User: Which surface of the target does the binder cover?

Advisor: The target is a CBM-cenC domain-containing protein from an unclassified Flavobacterium. The binder, a 63-residue minibinder, covers its N-terminal stretch, an exposed strand and neighbouring loops. All structures and outcomes here are computed, not measured.

User: The target sequence is: MVLVFSGGIQAQKNIVLNGGFDNNTDFWRGDAATLSPYNKKSGANSGMIVQYVGAEWKGIDQIINLPKNTAAIEFSVWIKAEAIEVQAEAYNTGLMNVELLTAGEQNIRYESVANVTGTTEWVLYKKVVRLPEEAKKIRILLALGKTNGTLFFDDVKAIAMTLEQYNKAMEAAAVKQ

The starting binder is: MIKLNKEDQKKLEALAKIIEEDGGIIEEIDEQFYKDRKDKLRRVLVIDYKKGDEEKDTILPVD

The two are predicted to dock like this:
Amino acid sequence: MVLVFSGGIQAQKNIVLNGGFDNNTDFWRGDAATLSPYNKKSGANSGMIVQYVGAEWKGIDQIINLPKNTAAIEFSVWIKAEAIEVQAEAYNTGLMNVELLTAGEQNIRYESVANVTGTTEWVLYKKVVRLPEEAKKIRILLALGKTNGTLFFDDVKAIAMTLEQYNKAMEAAAVKQ
Amino acid sequence: MIKLNKEDQKKLEALAKIIEEDGGIIEEIDEQFYKDRKDKLRRVLVIDYKKGDEEKDTILPVD
């Protein structure tokens, strides 16, 4: 058995695996996403989900364990939309959602990070989510949620924060306002 | 403390050498756990490094 020194301190840490989609879709579940070398925010490729007809749920997800002492997460993603159709239900869009989960993977709630329709350029979406004590895992979903069109996404991040880091960030934001 | 078998330690050392020879400076190595496509819990090391002004990472699957 060989021991490896962990250099990690209480720095804010991105816990999304392969959020850049530069070479593959490894660590993501589902077969909906392909790579796009022509539409990208950074790196070699972006992730792309396309559906021309049918308006079915078509997506990928990642379930990851929260680091110890995680009190909040800042989620972010760059999204570009092409011809994503408007549906009767407002939540049927190109989307990034996050599901908060217990240790047993029971749903606590969903948090919407991005909902897009139509055709846009690259837009950065961010959301800070305060976690309940029972949250031990998250599920990050990227999808065409019962709609058609093309969803591009890149640089998916989830920056975990301790309670101290969260309080400091909220204090800084309050001073600015 | 992160525990690795001998094979994974060699993989980490080789990857670290590649990063450093390419001008990277390793800042942090953390273990993370995720669910694979077969719903099994898997472990990775996430190596954070800096190259110039860019913050980068790479992922090493381990047992």

The first round swaps Q9M+K35M+R37Y. Binder Gln9 touches target Val2, Lys35 contacts Ile63 and Glu105, and Arg37 bonds to Asp31 and the Trp28 and Gly30 backbones. Does this undermine the starting design?

Advisor: Yes, severely: no reliable complex is predicted. Tyrosine cannot reproduce arginine's charged hydrogen bonding, a plausible cause, though no swap is isolated.

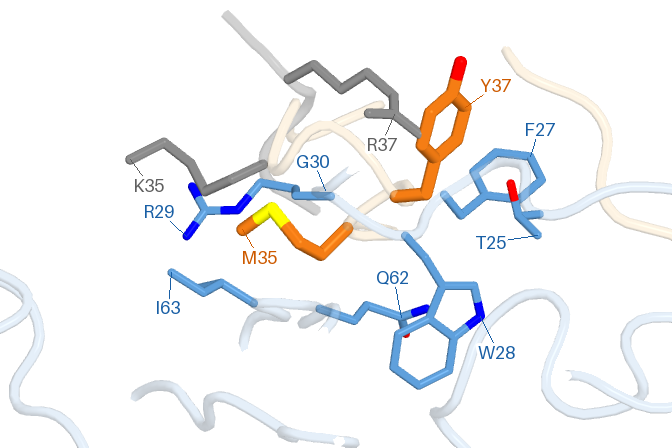
R37Y and K35M, overlaid on the earlier pose near target Trp28, Gly30 and Ile63, with old side chains gray, new ones orange and target residues blue. Throughout, dashed lines are the polar contacts of just the one model drawn; only those that persist from model to model count as bonds in the text.

User: F33L+R37Q replaces that arginine and binder Phe33, which pairs backbones with target Asn65. Does the modelled complex tighten or loosen?

Advisor: It loosens greatly, with no dependable pose. Neutral glutamine cannot form the Asp31 salt bridge, though Leu33 may also contribute.

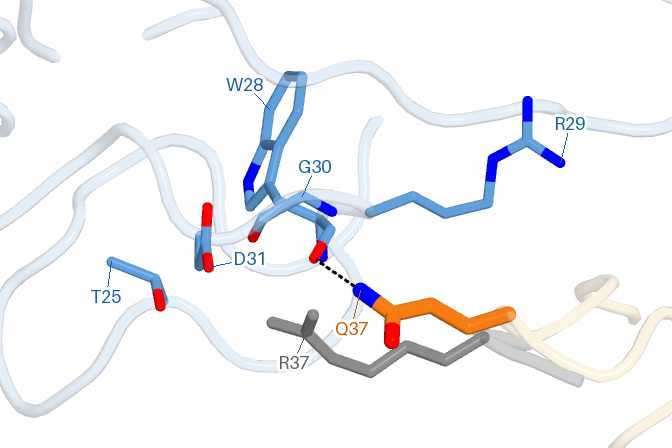
R37Q beside target Trp28, Gly30 and Asp31.

User: Binder Asp57 has no steady target contact. Is D57N predicted to bind more or less avidly?

Advisor: Less avidly, by prediction, and its placement becomes uncertain. The contacts do not explain why.

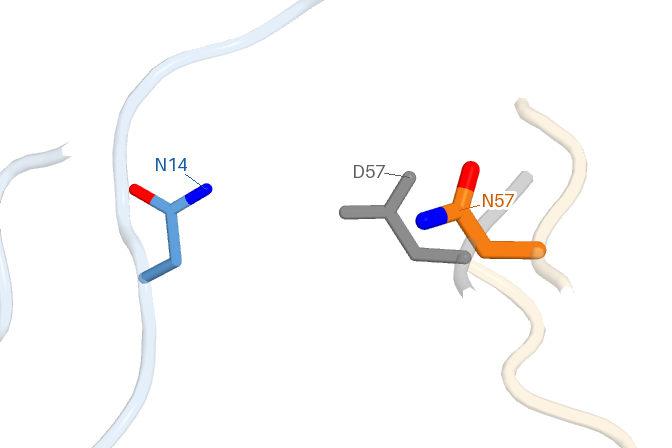
D57N near target Asn14.

User: Binder Tyr34 rests on target Leu17 and Phe27. Is weaker binding expected from Y34Q?

Advisor: Yes, far weaker binding is predicted, with no convincing pose. This hydrophobic patch probably needs a broad ring that polar glutamine cannot supply.

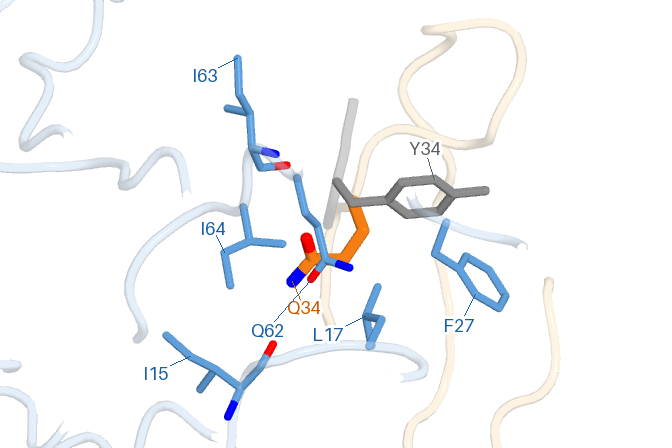
Y34Q, overlaid on the earlier pose, by target Leu17 and Phe27.

User: Binder Met1 lies against target Leu3, while Glu28 grazes Ile9 and Lys13. Is M1E+E28D tolerated?

Advisor: Yes, predicted affinity improves, making this the incumbent, the best design so far. Glu1 only brushes the target, while Asp28 forms a salt bridge with Lys13. The shorter acid may position its charge better, though the swaps share the credit.

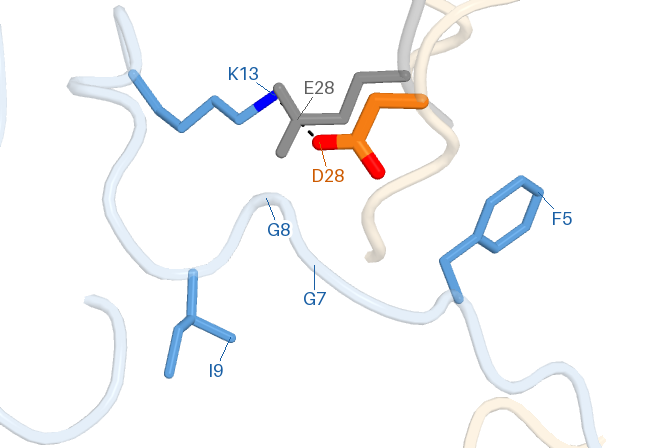
E28D near target Ile9 and Lys13.

User: Binder Lys35 pairs backbones with target Ile63 and forms a salt bridge with Glu105, close to Lys137. Does K35N undermine the incumbent?

Advisor: No, it is predicted to build on it and is kept. Asn35 retains the pairing and hydrogen-bonds to Glu105, probably gaining by escaping repulsion from Lys137.

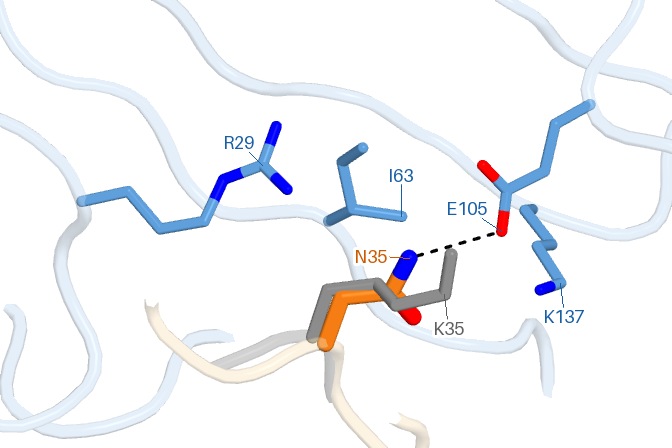
K35N among target Ile63, Glu105 and Lys137.

User: Binder Gln9, in the helix, now lacks a steady contact. Does Q9E tighten or loosen the modelled complex?

Advisor: Neither; the modelled complex is about the same, and the incumbent stays. Glu9 finds no partner either.

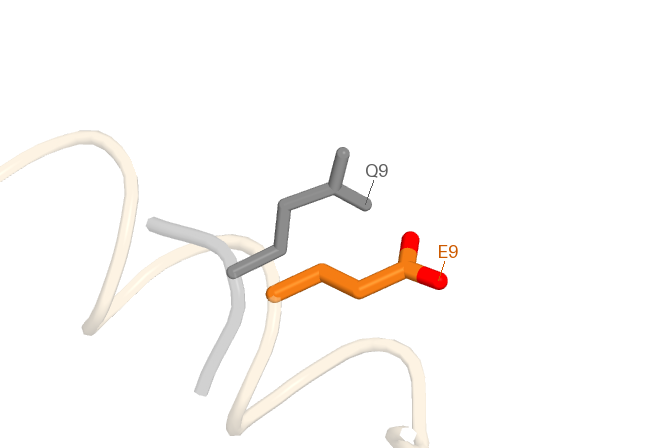
Q9E, with no target residue close enough to draw.

User: Binder Glu1 brushes target Val2, Asp28 pairs with Lys13, and Ile29 has no steady contact. How avidly is E1Q+D28N+I29K predicted to bind?

Advisor: Far less avidly, the prediction says. None of the new residues holds a contact. Losing the salt bridge and adding positive charge near Lys13 could both hurt.

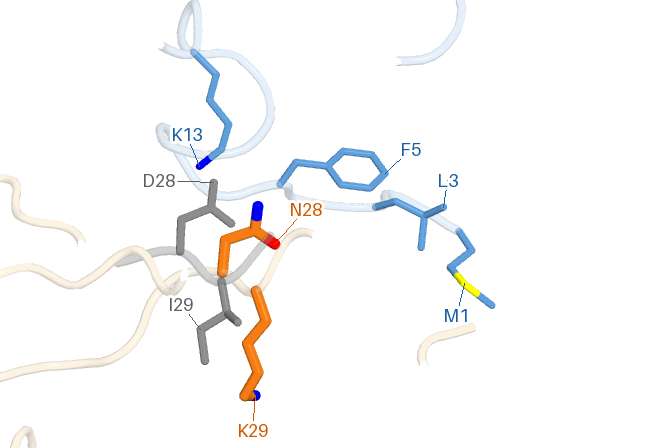
D28N and I29K near target Phe5 and Lys13.

User: Neither Gln9 nor Pro61 of the binder steadily touches the target. Is weaker binding predicted for Q9E+P61R?

Advisor: No, comparable binding is expected, and the incumbent stands. Arg61 reaches target Asp26 and Phe27, but its salt bridge may be too exposed to add much.

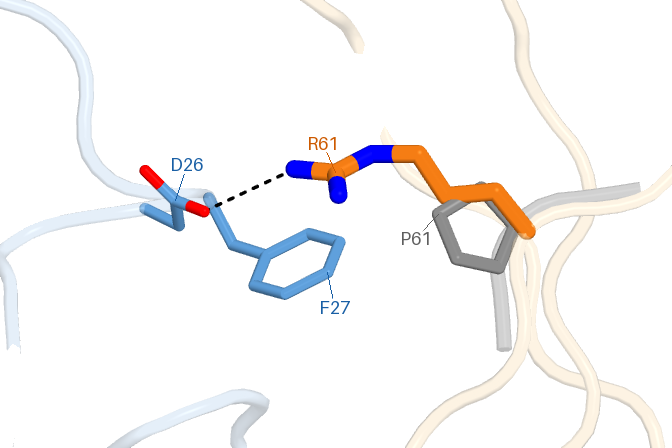
P61R beside target Asp26 and Phe27.

User: Binder Ile2 grazes target Val2, Asp36 grazes Arg29, and Arg37 grips the Trp28 to Asp31 loop. Is I2F+D36S+R37N tolerated?

Advisor: No, predicted affinity falls sharply and no reliable pose remains. Asparagine lacks arginine's reach and charge. Every variant replacing Arg37 fares this way, though each carries other swaps.

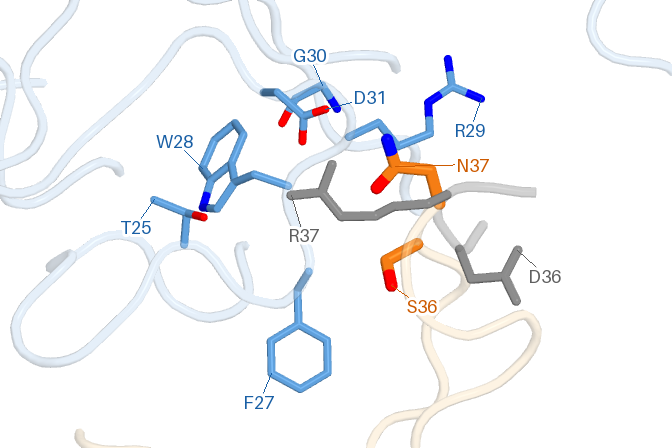
R37N and D36S by target Trp28, Arg29 and Asp31.

User: Does D57E, at the binder's non-contacting Asp57, undermine the incumbent?

Advisor: No, it keeps pace in the prediction and is not adopted. Glu57 makes no steady contact, while binder Gln32 picks up target Leu17. Given D57N, negative charge here may matter indirectly.

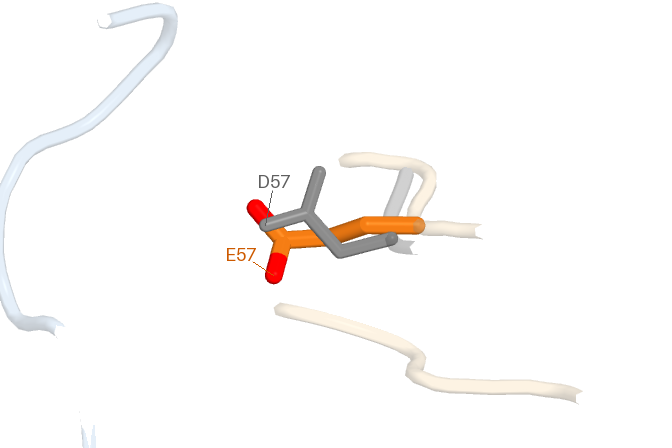
D57E, with no target residue within drawing range.

User: Binder Leu41 skims target Asn65 and Lys137; Gln9 and Thr58 lack steady contacts. Does Q9E+L41E+T58A tighten or loosen the modelled complex?

Advisor: It tightens the modelled complex and becomes the incumbent. Glu41 hydrogen-bonds to Asn65, Glu9 bonds to the backbone of target Met1, and Ala58 stays clear. Q9E alone was neutral, so an acid suiting this polar spot at position 41 is a plausible but unisolated explanation.

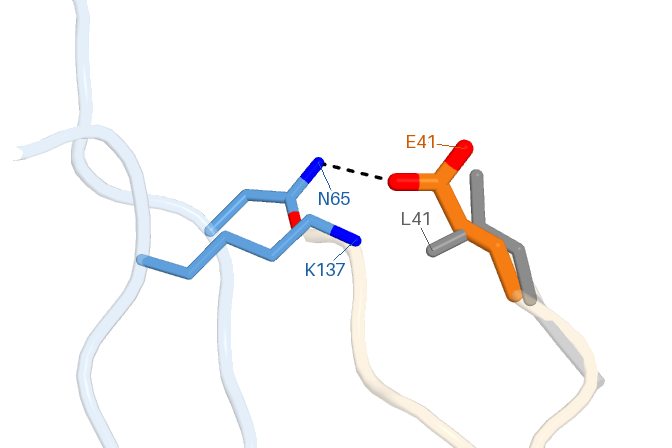
L41E beside target Asn65 and Lys137.

User: Binder Leu12 barely reaches target Leu3, and Asp57 and Pro61 have no steady partners. Is L12Y+D57E+P61R predicted to bind more or less avidly?

Advisor: Less avidly, as computed. Tyr12 settles on Leu3, binder Leu4 and Glu13 gain N-terminal contacts, and Glu57 and Arg61 find none. Arg37 loses its bond to target Trp28, so the bulky tyrosine may shift the binder.

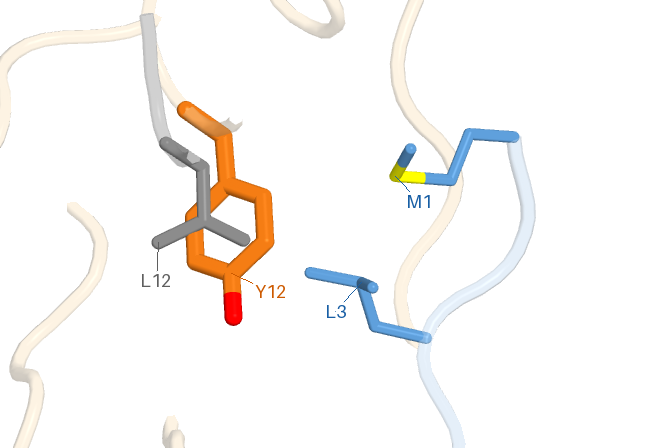
L12Y near target Met1 and Leu3.

User: K3Y+L12Y replaces that leucine and binder Lys3, which brushes target Met1 and Val2. Is weaker binding expected?

Advisor: Yes, far weaker binding is predicted. Tyr3 only skims Met1, and Tyr12 has no steady contact. Both Tyr12 variants suffer, hinting at a poor fit, but these contacts do not explain so large a drop.

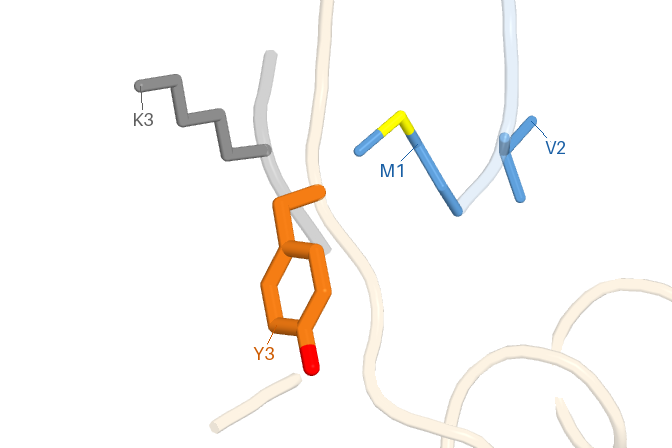
K3Y near target Met1 and Val2.

User: Is P61R tolerated alone, replacing the binder's non-contacting proline?

Advisor: Yes, with predicted affinity about unchanged, so the incumbent remains. Arg61 again forms a salt bridge with target Asp26 and leans on Phe27, without evident benefit.

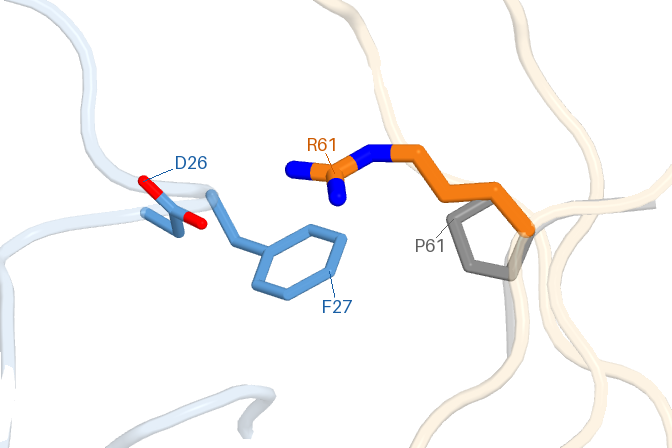
P61R with target Asp26 and Phe27.

User: Binder Glu9 touches target Met1 and bonds to its backbone. Does E9W undermine the incumbent?

Advisor: No, it is predicted to keep pace, without displacing it. Trp9 has no steady contact, suggesting the Met1 bond is dispensable.

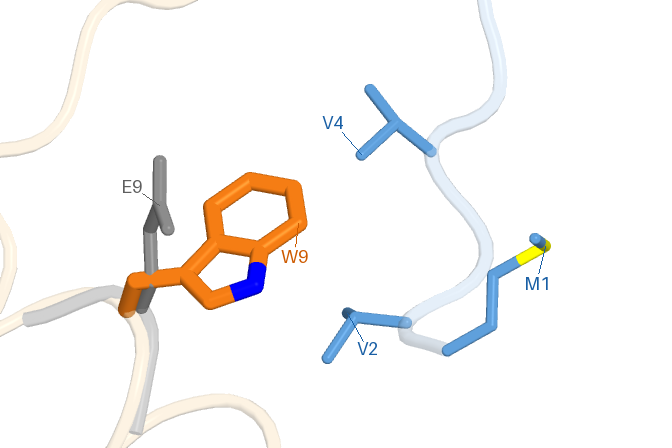
E9W near target Met1, Val2 and Val4.

User: Binder Leu4 grazes target Met1 and Leu3, while Phe33 lies against Asn65, pairing backbones. Does L4F+F33E tighten or loosen the modelled complex?

Advisor: It loosens the modelled complex. Phe4 makes no steady contact. Glu33 keeps the pairing and adds a hydrogen bond to Asn65, but binder Glu41 loses its own and sits near target Glu105. The acids may compete, though Phe4 could contribute.

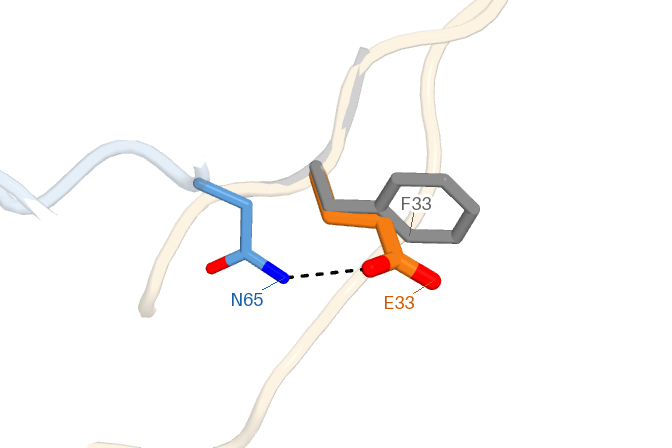
F33E beside target Asn65.

User: Which design is best overall?

Advisor: The incumbent carrying M1E+Q9E+E28D+K35N+L41E+T58A, predicted to bind far better than the start, with a confident interface: EIKLNKEDEKKLEALAKIIEEDGGIIEDIDEQFYNDRKDKERRVLVIDYKKGDEEKDAILPVD

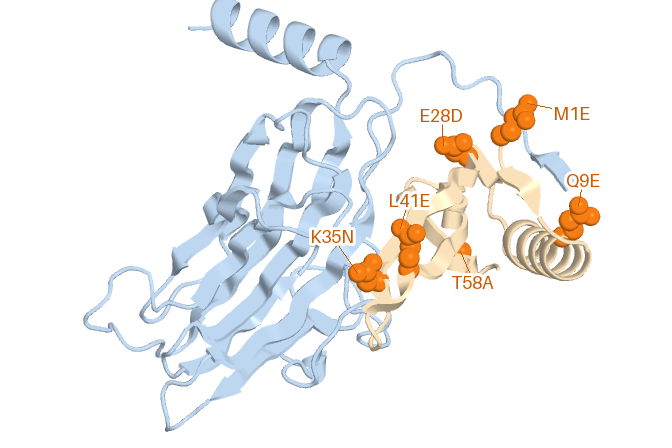
The final complex, target pale blue and binder pale orange, with side chains changed from the start as orange spheres.

User: What does this target want from a binder?

Advisor: The predictions favor a strand whose positions 33 and 35 pair with the backbones of target Asn65 and Ile63. Between them, aromatic Tyr34 covers target Leu17 and Phe27, helped by binder Val44 and Ile59. Position 35 does better with neutral asparagine than lysine between target Glu105 and Lys137.

They also favor Arg37 against the Trp28 to Asp31 loop, acids at binder positions 28, 30 and 48 around target Lys13, Asp39 facing Arg29, and probably Glu41 at Asn65. Positions 9 and 61 appear permissive.

Avoid glutamine at 34 and asparagine at 57. On evidence from combined swaps, also avoid replacing Arg37 or Phe33, making the region facing Lys13 more positive, or adding aromatics at binder positions 2, 3, 4 and 12.